Target, an OmpA-like domain-containing protein from Leptospira: MVESVVYFQAGESKLEHQQILKLKEWMSPFLNQNLDSVLLVGSADRSGNLAKNRKLVKERIQNIRQVLLSLGIDSQVLQSESLEPIFGRTAEERKLFRSVGIKLSISE

Starting antibody Fv: VH: QVQLVQSGAEVKKPGASVKVSCKASGYNFGVYILNWVRQAPGQGLEWMGLIIQFFGYINYAQKLQGRVTMTTDTSTSTAYMELRSLRSDDTAVYYCARSLDGSSFAYWGQGTLVTVSS VL: DIQMTQSPSSLSASVGDRVTITCKASQNIGSYLGWYQQKPGKAPKRLIYSADTLQSGVPSRFSGSGSGTEFTLTISNLQPEDFATYYCQQGNDYPYTFGQGTKLEIK

Backbone model:
């Protein structure tokens, strides 16, 4: 199973240039393999407004999706799930939940 | 269709351990929050903790800290709850339950009766 | 820990009645409250989440209201299948906690 996680600052959904480069570099060895699916799992911590957090989650997923499409990933294998905002008691927990997880399924 | 199917009833002696399984189907295992909740005979519901496998995140109810371990096996889509150093007041029905809205449990397993008696 | 106190502990009512069950939280929990129905020998079934949102497949005679520290479950036009125990549960802060339950008996 192949997984990566992209983290975001509170209230932000934009990918910085270095994050885009790291994502492309991480994805590179899988681009010529038989990808069955690419699952994007977006999340946010519960800080702030619920409607805003739900929108942040969708924007984070969309921004990652666009990078993957730019690499030639077939849109038919891209799947996404939006989690409801997760309660994090500590700053470390809240950082953990401000993220998009990426899970690859590769057939032999 | 989301289903959570738990292992069968167990009878244990005080001081033993029990490991209850919860097999999930119909969703991406490990992404969603899986909770464990127990109910002593004739009593209310007690939250035991949760696990989010994807984040490597676990939160145990403080009352049970040190005696409980929650794990997952993604290859079989199965979660496990192990309770050690069993006492008679651990006799209960143990449920796994899936949280989707971040705070409450939409889907429940059928329950596993664990009886602790001498 | 956040204490959840339900009232009443039990009640009896007739088919067709309207009943209310109250749940009080020891701290502000916003709208992070669920309501569950449990029948003997069965797992709890979620009726309401986020304090006032009806679970898909649950009859519209069930409704929830409240925010902060006081919440109400209302069952209108009570049916024989509504005989059960009802629990509230807060999901605002760990550990998640349940009310002690309200047993609804149908006359």
């Amino acid at each position: 199973m192949v997984e990566s996680v992209v983290y975001f600052q509170a209230g932000e959904s934009k990918l910085e240039h270095q994050q885009i480069l790291k994502l492309k570099e991480w994805m590179s060895p899988f681009l010529n393999q038989n990808l069955d699916s690419v699952l994007l799992v977006g999340s946010a911590d519960r800080s702030g407004n619920l409607a805003k957090n739900r929108k942040l989650v969708k924007e984070r997923i969309q921004n990652i999706r666009q990078v993957l499409l730019s690499l030639g990933i077939d849109s038919q294998v891209l799947q996404s799930e939006s989690l409801e905002p997760i309660f994090g008691r500590t700053a470390e927990e809240r950082k953990l939940f401000r993220s998009v997880g990426i899970k690859l399924s590769i057939s032999e | 269709q989301v289903q959570l199917v738990q292992s069968g009833a167990e009878v244990k002696k005080p001081g033993a351990s029990v490991k209850v399984s919860c097999k999930a189907s119909g969703y991406n295992f490990g992404v969603y929050i899986l909770n464990w909740v127990r109910q002593a005979p004739g009593q209310g519901l007690e939250w035991m903790g949760l696990i989010i496998q994807f984040f490597g995140y676990i939160n145990y109810a403080q009352k049970l800290q040190g005696r409980v371990t929650m794990t997952t096996d993604t290859s079989t889509s199965t979660a496990y709850m192990e309770l050690r150093s069993l006492r008679s007041d651990d006799t209960a029905v143990y449920y796994c339950a899936r949280s989707l809205d971040g705070s409450s449990f939409a889907y429940w397993g059928q329950g596993t009766l664990v009886t602790v008696s001498s | 820990d956040i204490q959840m106190t339900q009232s009443p502990s039990s009640l009896s009512a007739s088919v067709g009645d309207r009943v209310t069950i109250t749940c009080k939280a020891s701290q502000n929990i916003g709208s992070y409250l669920g309501w569950y129905q449990q029948k003997p020998g069965k797992a709890p079934k979620r009726l309401i989440y986020s304090a006032d949102t009806l679970q898909s497949g649950v009859p519209s005679r069930f409704s929830g209201s409240g925010s902060g520290t006081e919440f109400t479950l209302t069952i209108s036009n009570l049916q024989p299948e509504d005989f059960a125990t009802y629990y509230c549960q807060q999901g605002n802060d760990y550990p998640y906690t349940f009310g002690q339950g309200t047993k609804l008996e149908i006359k």

The site spans a target sheet (Leu39, Val41, Glu81, Gly101), loops (Arg46, Leu83 to Arg89) and a helix (Glu93, Leu96, Phe97). VH covers the sheet, helix and Ile86, while VL meets Arg46, Phe87 and Arg89. Antibody residues are marked VH or VL and numbered sequentially along each chain; unmarked residues are the target's.

All structures and binding effects here are model predictions, so experiments might disagree. Each design is built from and compared with the reference, the best design so far.

## Design 1

What do VL G91S and N92G do in CDR-L3?

Result: Predicted affinity is higher, and this becomes the reference. VL Ser91 keeps the backbone hydrogen bond to Arg46, position 92 stays peripheral, and VH Gly102 loses its bond to Arg46. These contacts do not explain the gain.

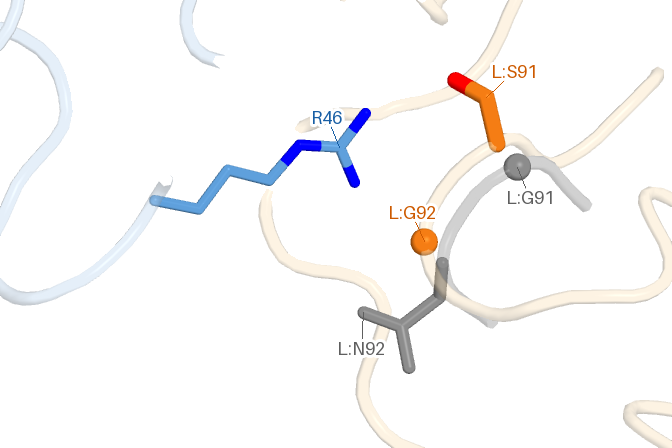
VL G91S and N92G beside Arg46, with old side chains gray, new ones orange and target residues blue. The close-ups each come from a single predicted structure, whose polar contacts are dashed; the text counts only contacts that most of the models share.

## Design 2

What follows from VH F54Y with VL G92Y?

Result: The pair lowers predicted affinity. VH Tyr54 lies against Val41, Gly101 and Lys103, and VL Tyr92 makes a backbone bond to Arg46. However, VH Tyr57 leaves Leu96 and VH Asp101 leaves Glu84, perhaps because the added bulk shifts the fit.

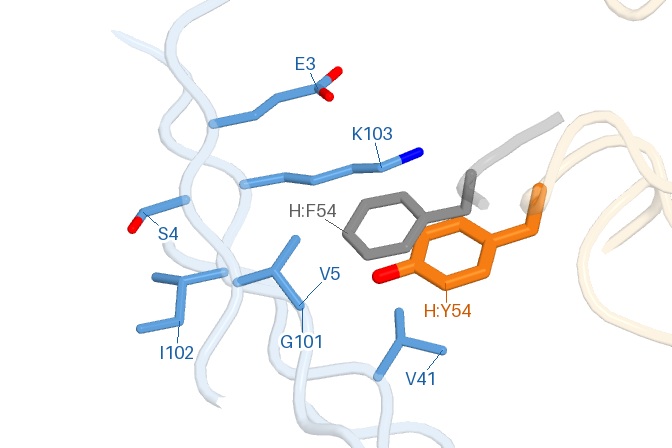
VH F54Y near Val41, Gly101 and Lys103.

## Design 3

How does VH N28R fare alongside VH D101E?

Result: Predicted affinity rises, making this the new reference. In CDR-H1, VH Asn28 rested on Leu39; the longer, positive arginine also hydrogen-bonds to Gln79 and forms a salt bridge with Glu81. VH Glu101 only grazes Arg54 and Glu84, while VH Ser103 gains a bond to Arg46. The arginine plausibly contributes, though it is not tested alone.

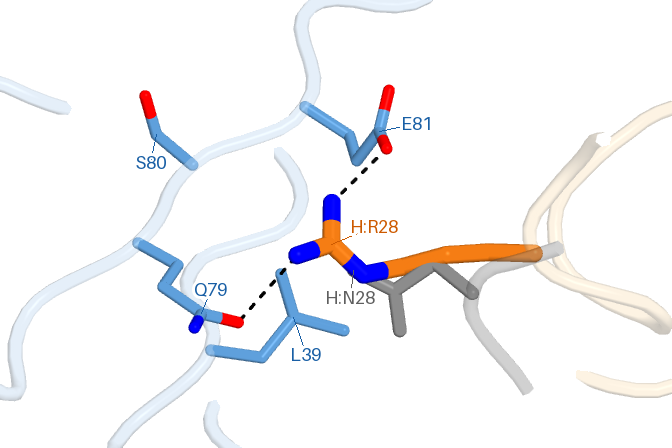
VH N28R near Leu39, Gln79 and Glu81.

## Design 4

What happens when VL Y32F removes a CDR-L1 hydroxyl?

Result: Predicted affinity is about the same, and the reference stays. Either ring packs against Arg46, so the hydroxyl seems dispensable. VL Gly92 adds a backbone bond to Arg46 without evident benefit.

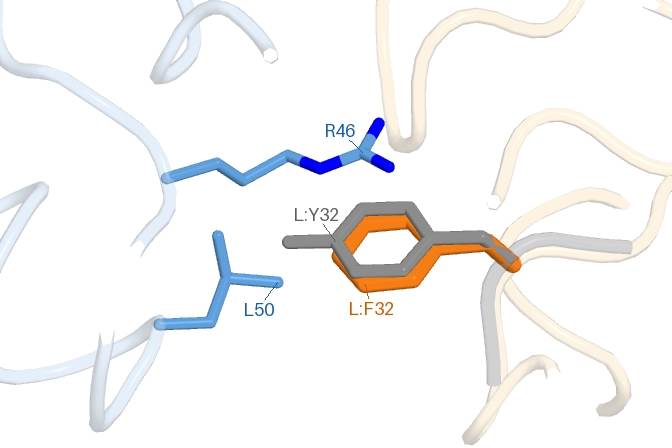
VL Y32F beside Arg46 and Leu50.

## Design 5

What is the effect of VH R28D with VH F54S?

Result: Predicted affinity falls. VH Asp28 keeps Leu39 but loses Gln79 and Glu81, whose charge it now shares, and VH Tyr32 also loses Glu81. Small VH Ser54 gives up the ring's packing on Val41, Gly101 and Lys103. Either mutation could be responsible.

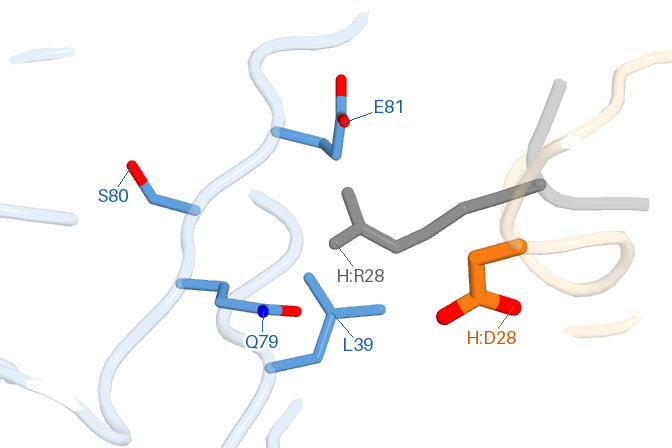
VH R28D near Leu39, Gln79 and Glu81.

## Design 6

How do VH V31R and Y57N behave together?

Result: Predicted affinity is much lower. VH Val31 sat on Val41, whereas arginine moves to Leu39, and a long charged chain may suit this nonpolar spot poorly. In CDR-H2, VH Asn57 keeps the hydrogen bond to Glu93 and contact with Phe97 but loses Leu96.

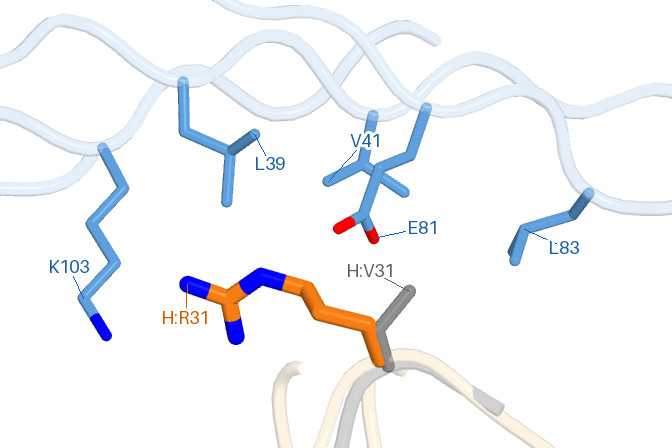
VH V31R among Leu39, Val41, Glu81 and Leu83.

## Design 7

What comes of VH I52A plus VL P95L?

Result: There is a large drop in predicted affinity. VH Ile52 packed against Ile86, which alanine seems too short to reach. VL Pro95 only brushed Arg89, and leucine makes no lasting contact, but replacing proline could also reshape CDR-L3.

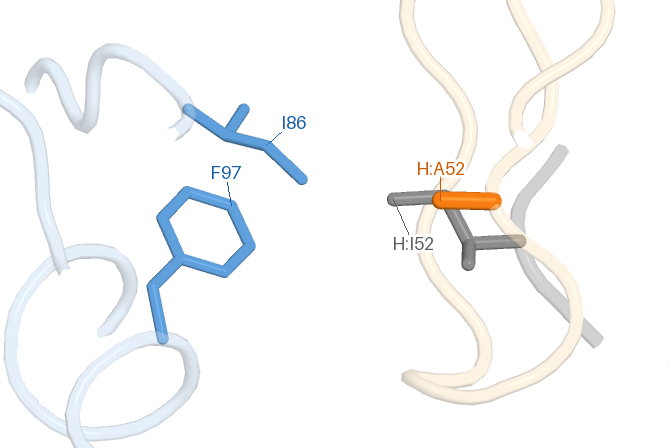
VH I52A near Ile86 and Phe97.

## Design 8

What does VH Y57F do at the helix?

Result: Predicted affinity is essentially unchanged, so the reference stands. Phenylalanine still lies against Glu93 and Phe97, but lacks the Glu93 hydrogen bond and the Leu96 contact. Neither appears essential.

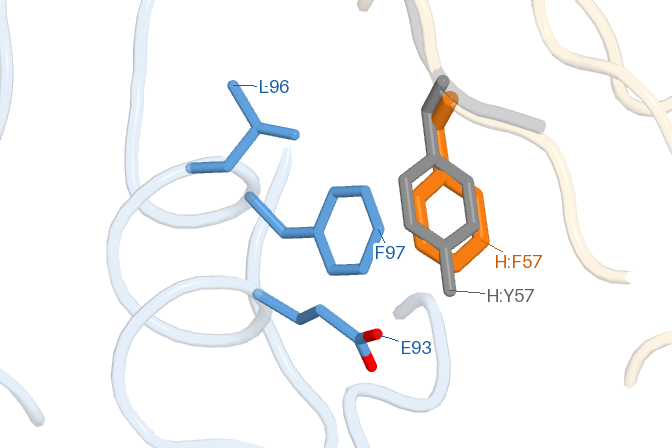
VH Y57F beside Glu93, Leu96 and Phe97.

## Design 9

How does VH Y57M combine with VL Y32D?

Result: Together they give lower predicted affinity. VH Met57 keeps the same partners as the tolerated phenylalanine. VL Asp32 trades ring packing on Arg46 for a salt bridge, which may be a poor exchange, although methionine could share the cost.

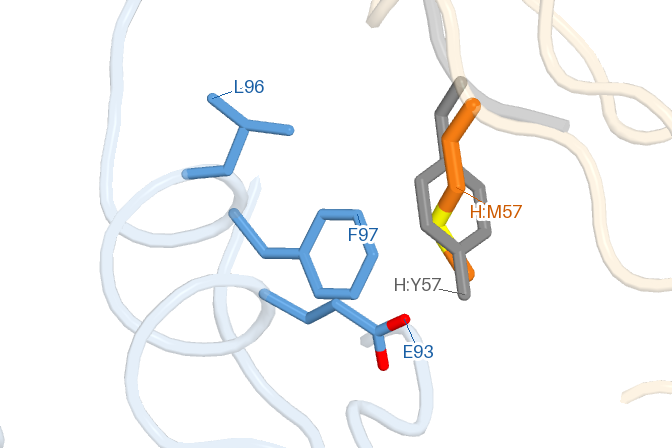
VH Y57M beside Glu93, Leu96 and Phe97.

## Design 10

What if VH E101K reverses a charge in CDR-H3?

Result: Predicted affinity is lower. Like glutamate, lysine only skims Glu84, and the faint Arg54 contact disappears. VH Ser103 loses its bond to Arg46, and VH Tyr32 leaves Leu83. A positive charge may be unwelcome near these arginines.

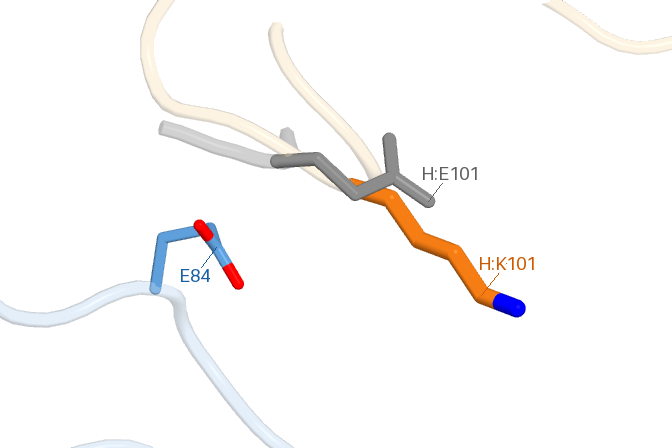
VH E101K near Glu84, with the old binder overlaid on the new pose.

## Design 11

What do two tyrosines, VH I52Y and VL D93Y, bring?

Result: Predicted affinity drops sharply. VH Tyr52 keeps Ile86 and reaches Leu83, but VH Phe55 loses both, suggesting crowding. VL Tyr93 stays against Phe87 but lacks aspartate's salt bridge to Arg89.

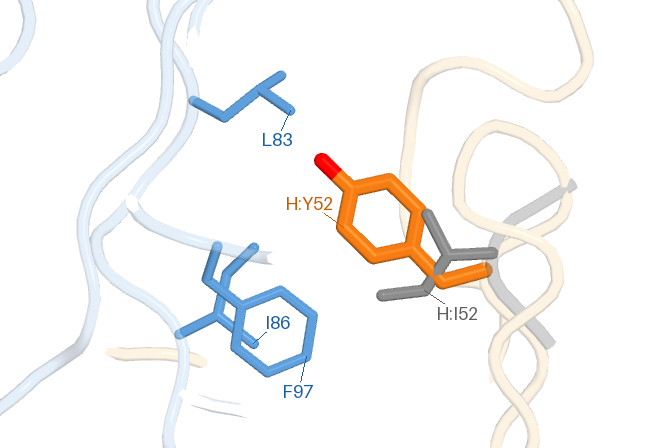
VH I52Y near Leu83, Ile86 and Phe97.

## Design 12

How does VH F54W alter binding at the sheet?

Result: Predicted affinity is higher, and this design becomes the reference. Tryptophan retains phenylalanine's contacts with Val41, Gly101 and Lys103 and extends to Leu39. Glycine has no side chain, which probably leaves room for a broad ring to cover more nonpolar surface.

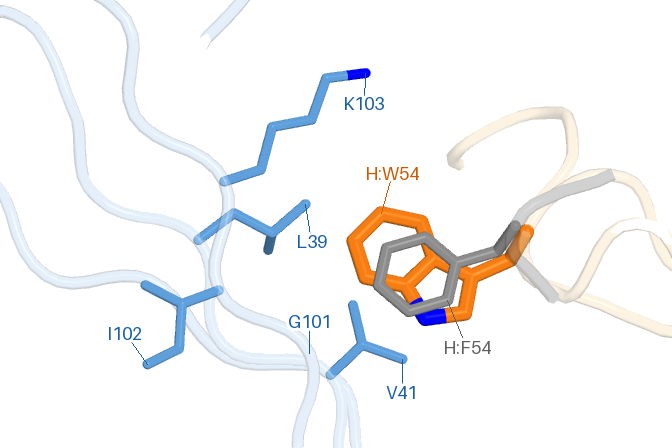
VH F54W over Leu39, Val41, Gly101 and Lys103.

## Design 13

What does the isomer swap VH I52L do?

Result: The swap lowers predicted affinity. Leucine scarcely reaches Ile86, VH Val31 and Phe55 lose Leu83, and VH Trp54 loses Leu39. With size unchanged, isoleucine's branching near the backbone seems to matter.

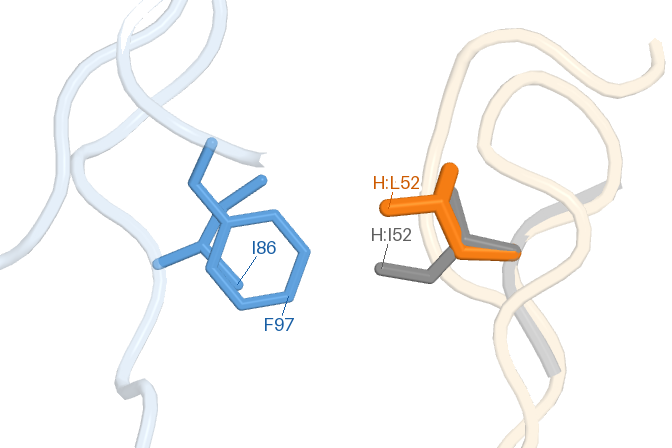
VH I52L near Ile86 and Phe97.

## Design 14

How is VH F55H received in CDR-H2?

Result: Predicted affinity declines. Histidine keeps Leu96 and Phe97 and hydrogen-bonds to Ser43, but gives up Leu83 and Ile86. The polar bond apparently cannot replace packing in this hydrophobic cluster.

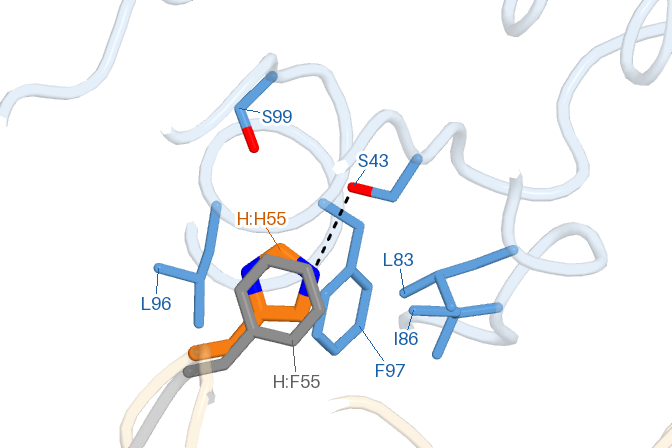
VH F55H among Ser43, Leu83, Ile86, Leu96 and Phe97.

## Design 15

What happens with the smaller residues of VH Y57G and VL Y32T?

Result: Lower predicted affinity follows. VH Gly57 loses hold of the helix, and VL Thr32 only brushes Arg46, where the ring had packed. Both losses could contribute.

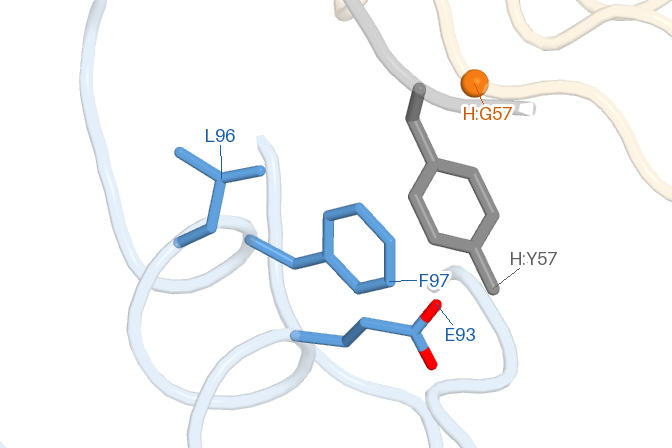
VH Y57G near Glu93, Leu96 and Phe97.

## Design 16

How does VH Y57N fare when paired with VL D93T?

Result: Predicted affinity barely moves, and the reference is kept. VH Asn57 again holds Glu93 and Phe97. VL Thr93 loses the Arg89 salt bridge and most Phe87 contact, but a new bond from VH Asn59 to Arg89 may compensate. This points toward V31R in design 6 and I52Y in design 11 as the costlier mutations, without proving it.

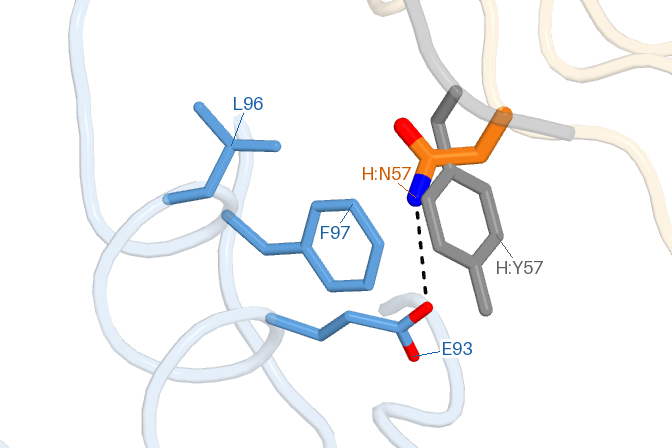
VH Y57N beside Glu93, Leu96 and Phe97.

## Design 17

What does VL Y32F do with VH Trp54 present?

Result: Again predicted affinity is about level, and the mutation is not kept. Phenylalanine holds Arg46 and adds Leu50, and VL Gly92 forms a backbone bond to Arg46, with no clear advantage.

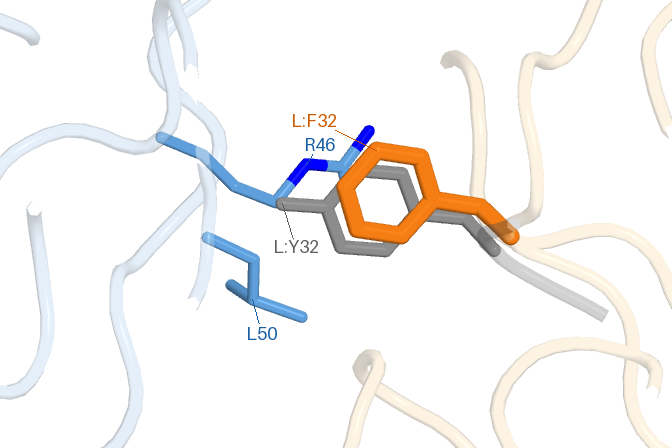
VL Y32F next to Arg46 and Leu50.

## What the target wants

Design 12 is the best overall, carrying VH N28R, F54W and D101E with VL G91S and N92G. Its predicted affinity is far higher than the starting antibody's, and its interface is modelled with confidence.

Final sequence: VH: QVQLVQSGAEVKKPGASVKVSCKASGYRFGVYILNWVRQAPGQGLEWMGLIIQWFGYINYAQKLQGRVTMTTDTSTSTAYMELRSLRSDDTAVYYCARSLEGSSFAYWGQGTLVTVSS VL: DIQMTQSPSSLSASVGDRVTITCKASQNIGSYLGWYQQKPGKAPKRLIYSADTLQSGVPSRFSGSGSGTEFTLTISNLQPEDFATYYCQQSGDYPYTFGQGTKLEIK

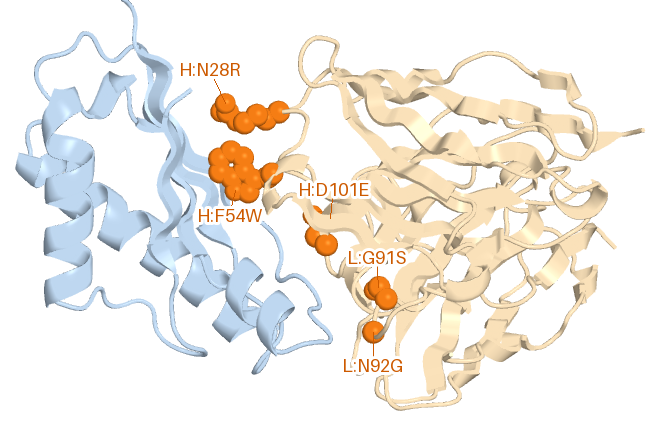
The final complex, with the target pale blue, the binder pale orange and changed side chains as orange spheres.

The predictions favor a closely fitted hydrophobic core in CDR-H2: tryptophan at VH 54 over the sheet, isoleucine at VH 52 against Ile86, and phenylalanine at VH 55 among Leu83, Ile86, Leu96 and Phe97. Around it, they favor arginine at VH 28 for Gln79 and Glu81, valine at VH 31, an acidic residue at VH 101, and an aromatic ring at VL 32 against Arg46. VH 57 and VL 93 appear more tolerant.

The modelled results argue against reshaping VH 52, placing histidine at VH 55 or putting lysine at VH 101. Paired mutations also caution, less firmly, against arginine at VH 31, aspartate at VH 28, and shrinking VH 54 or VL 32.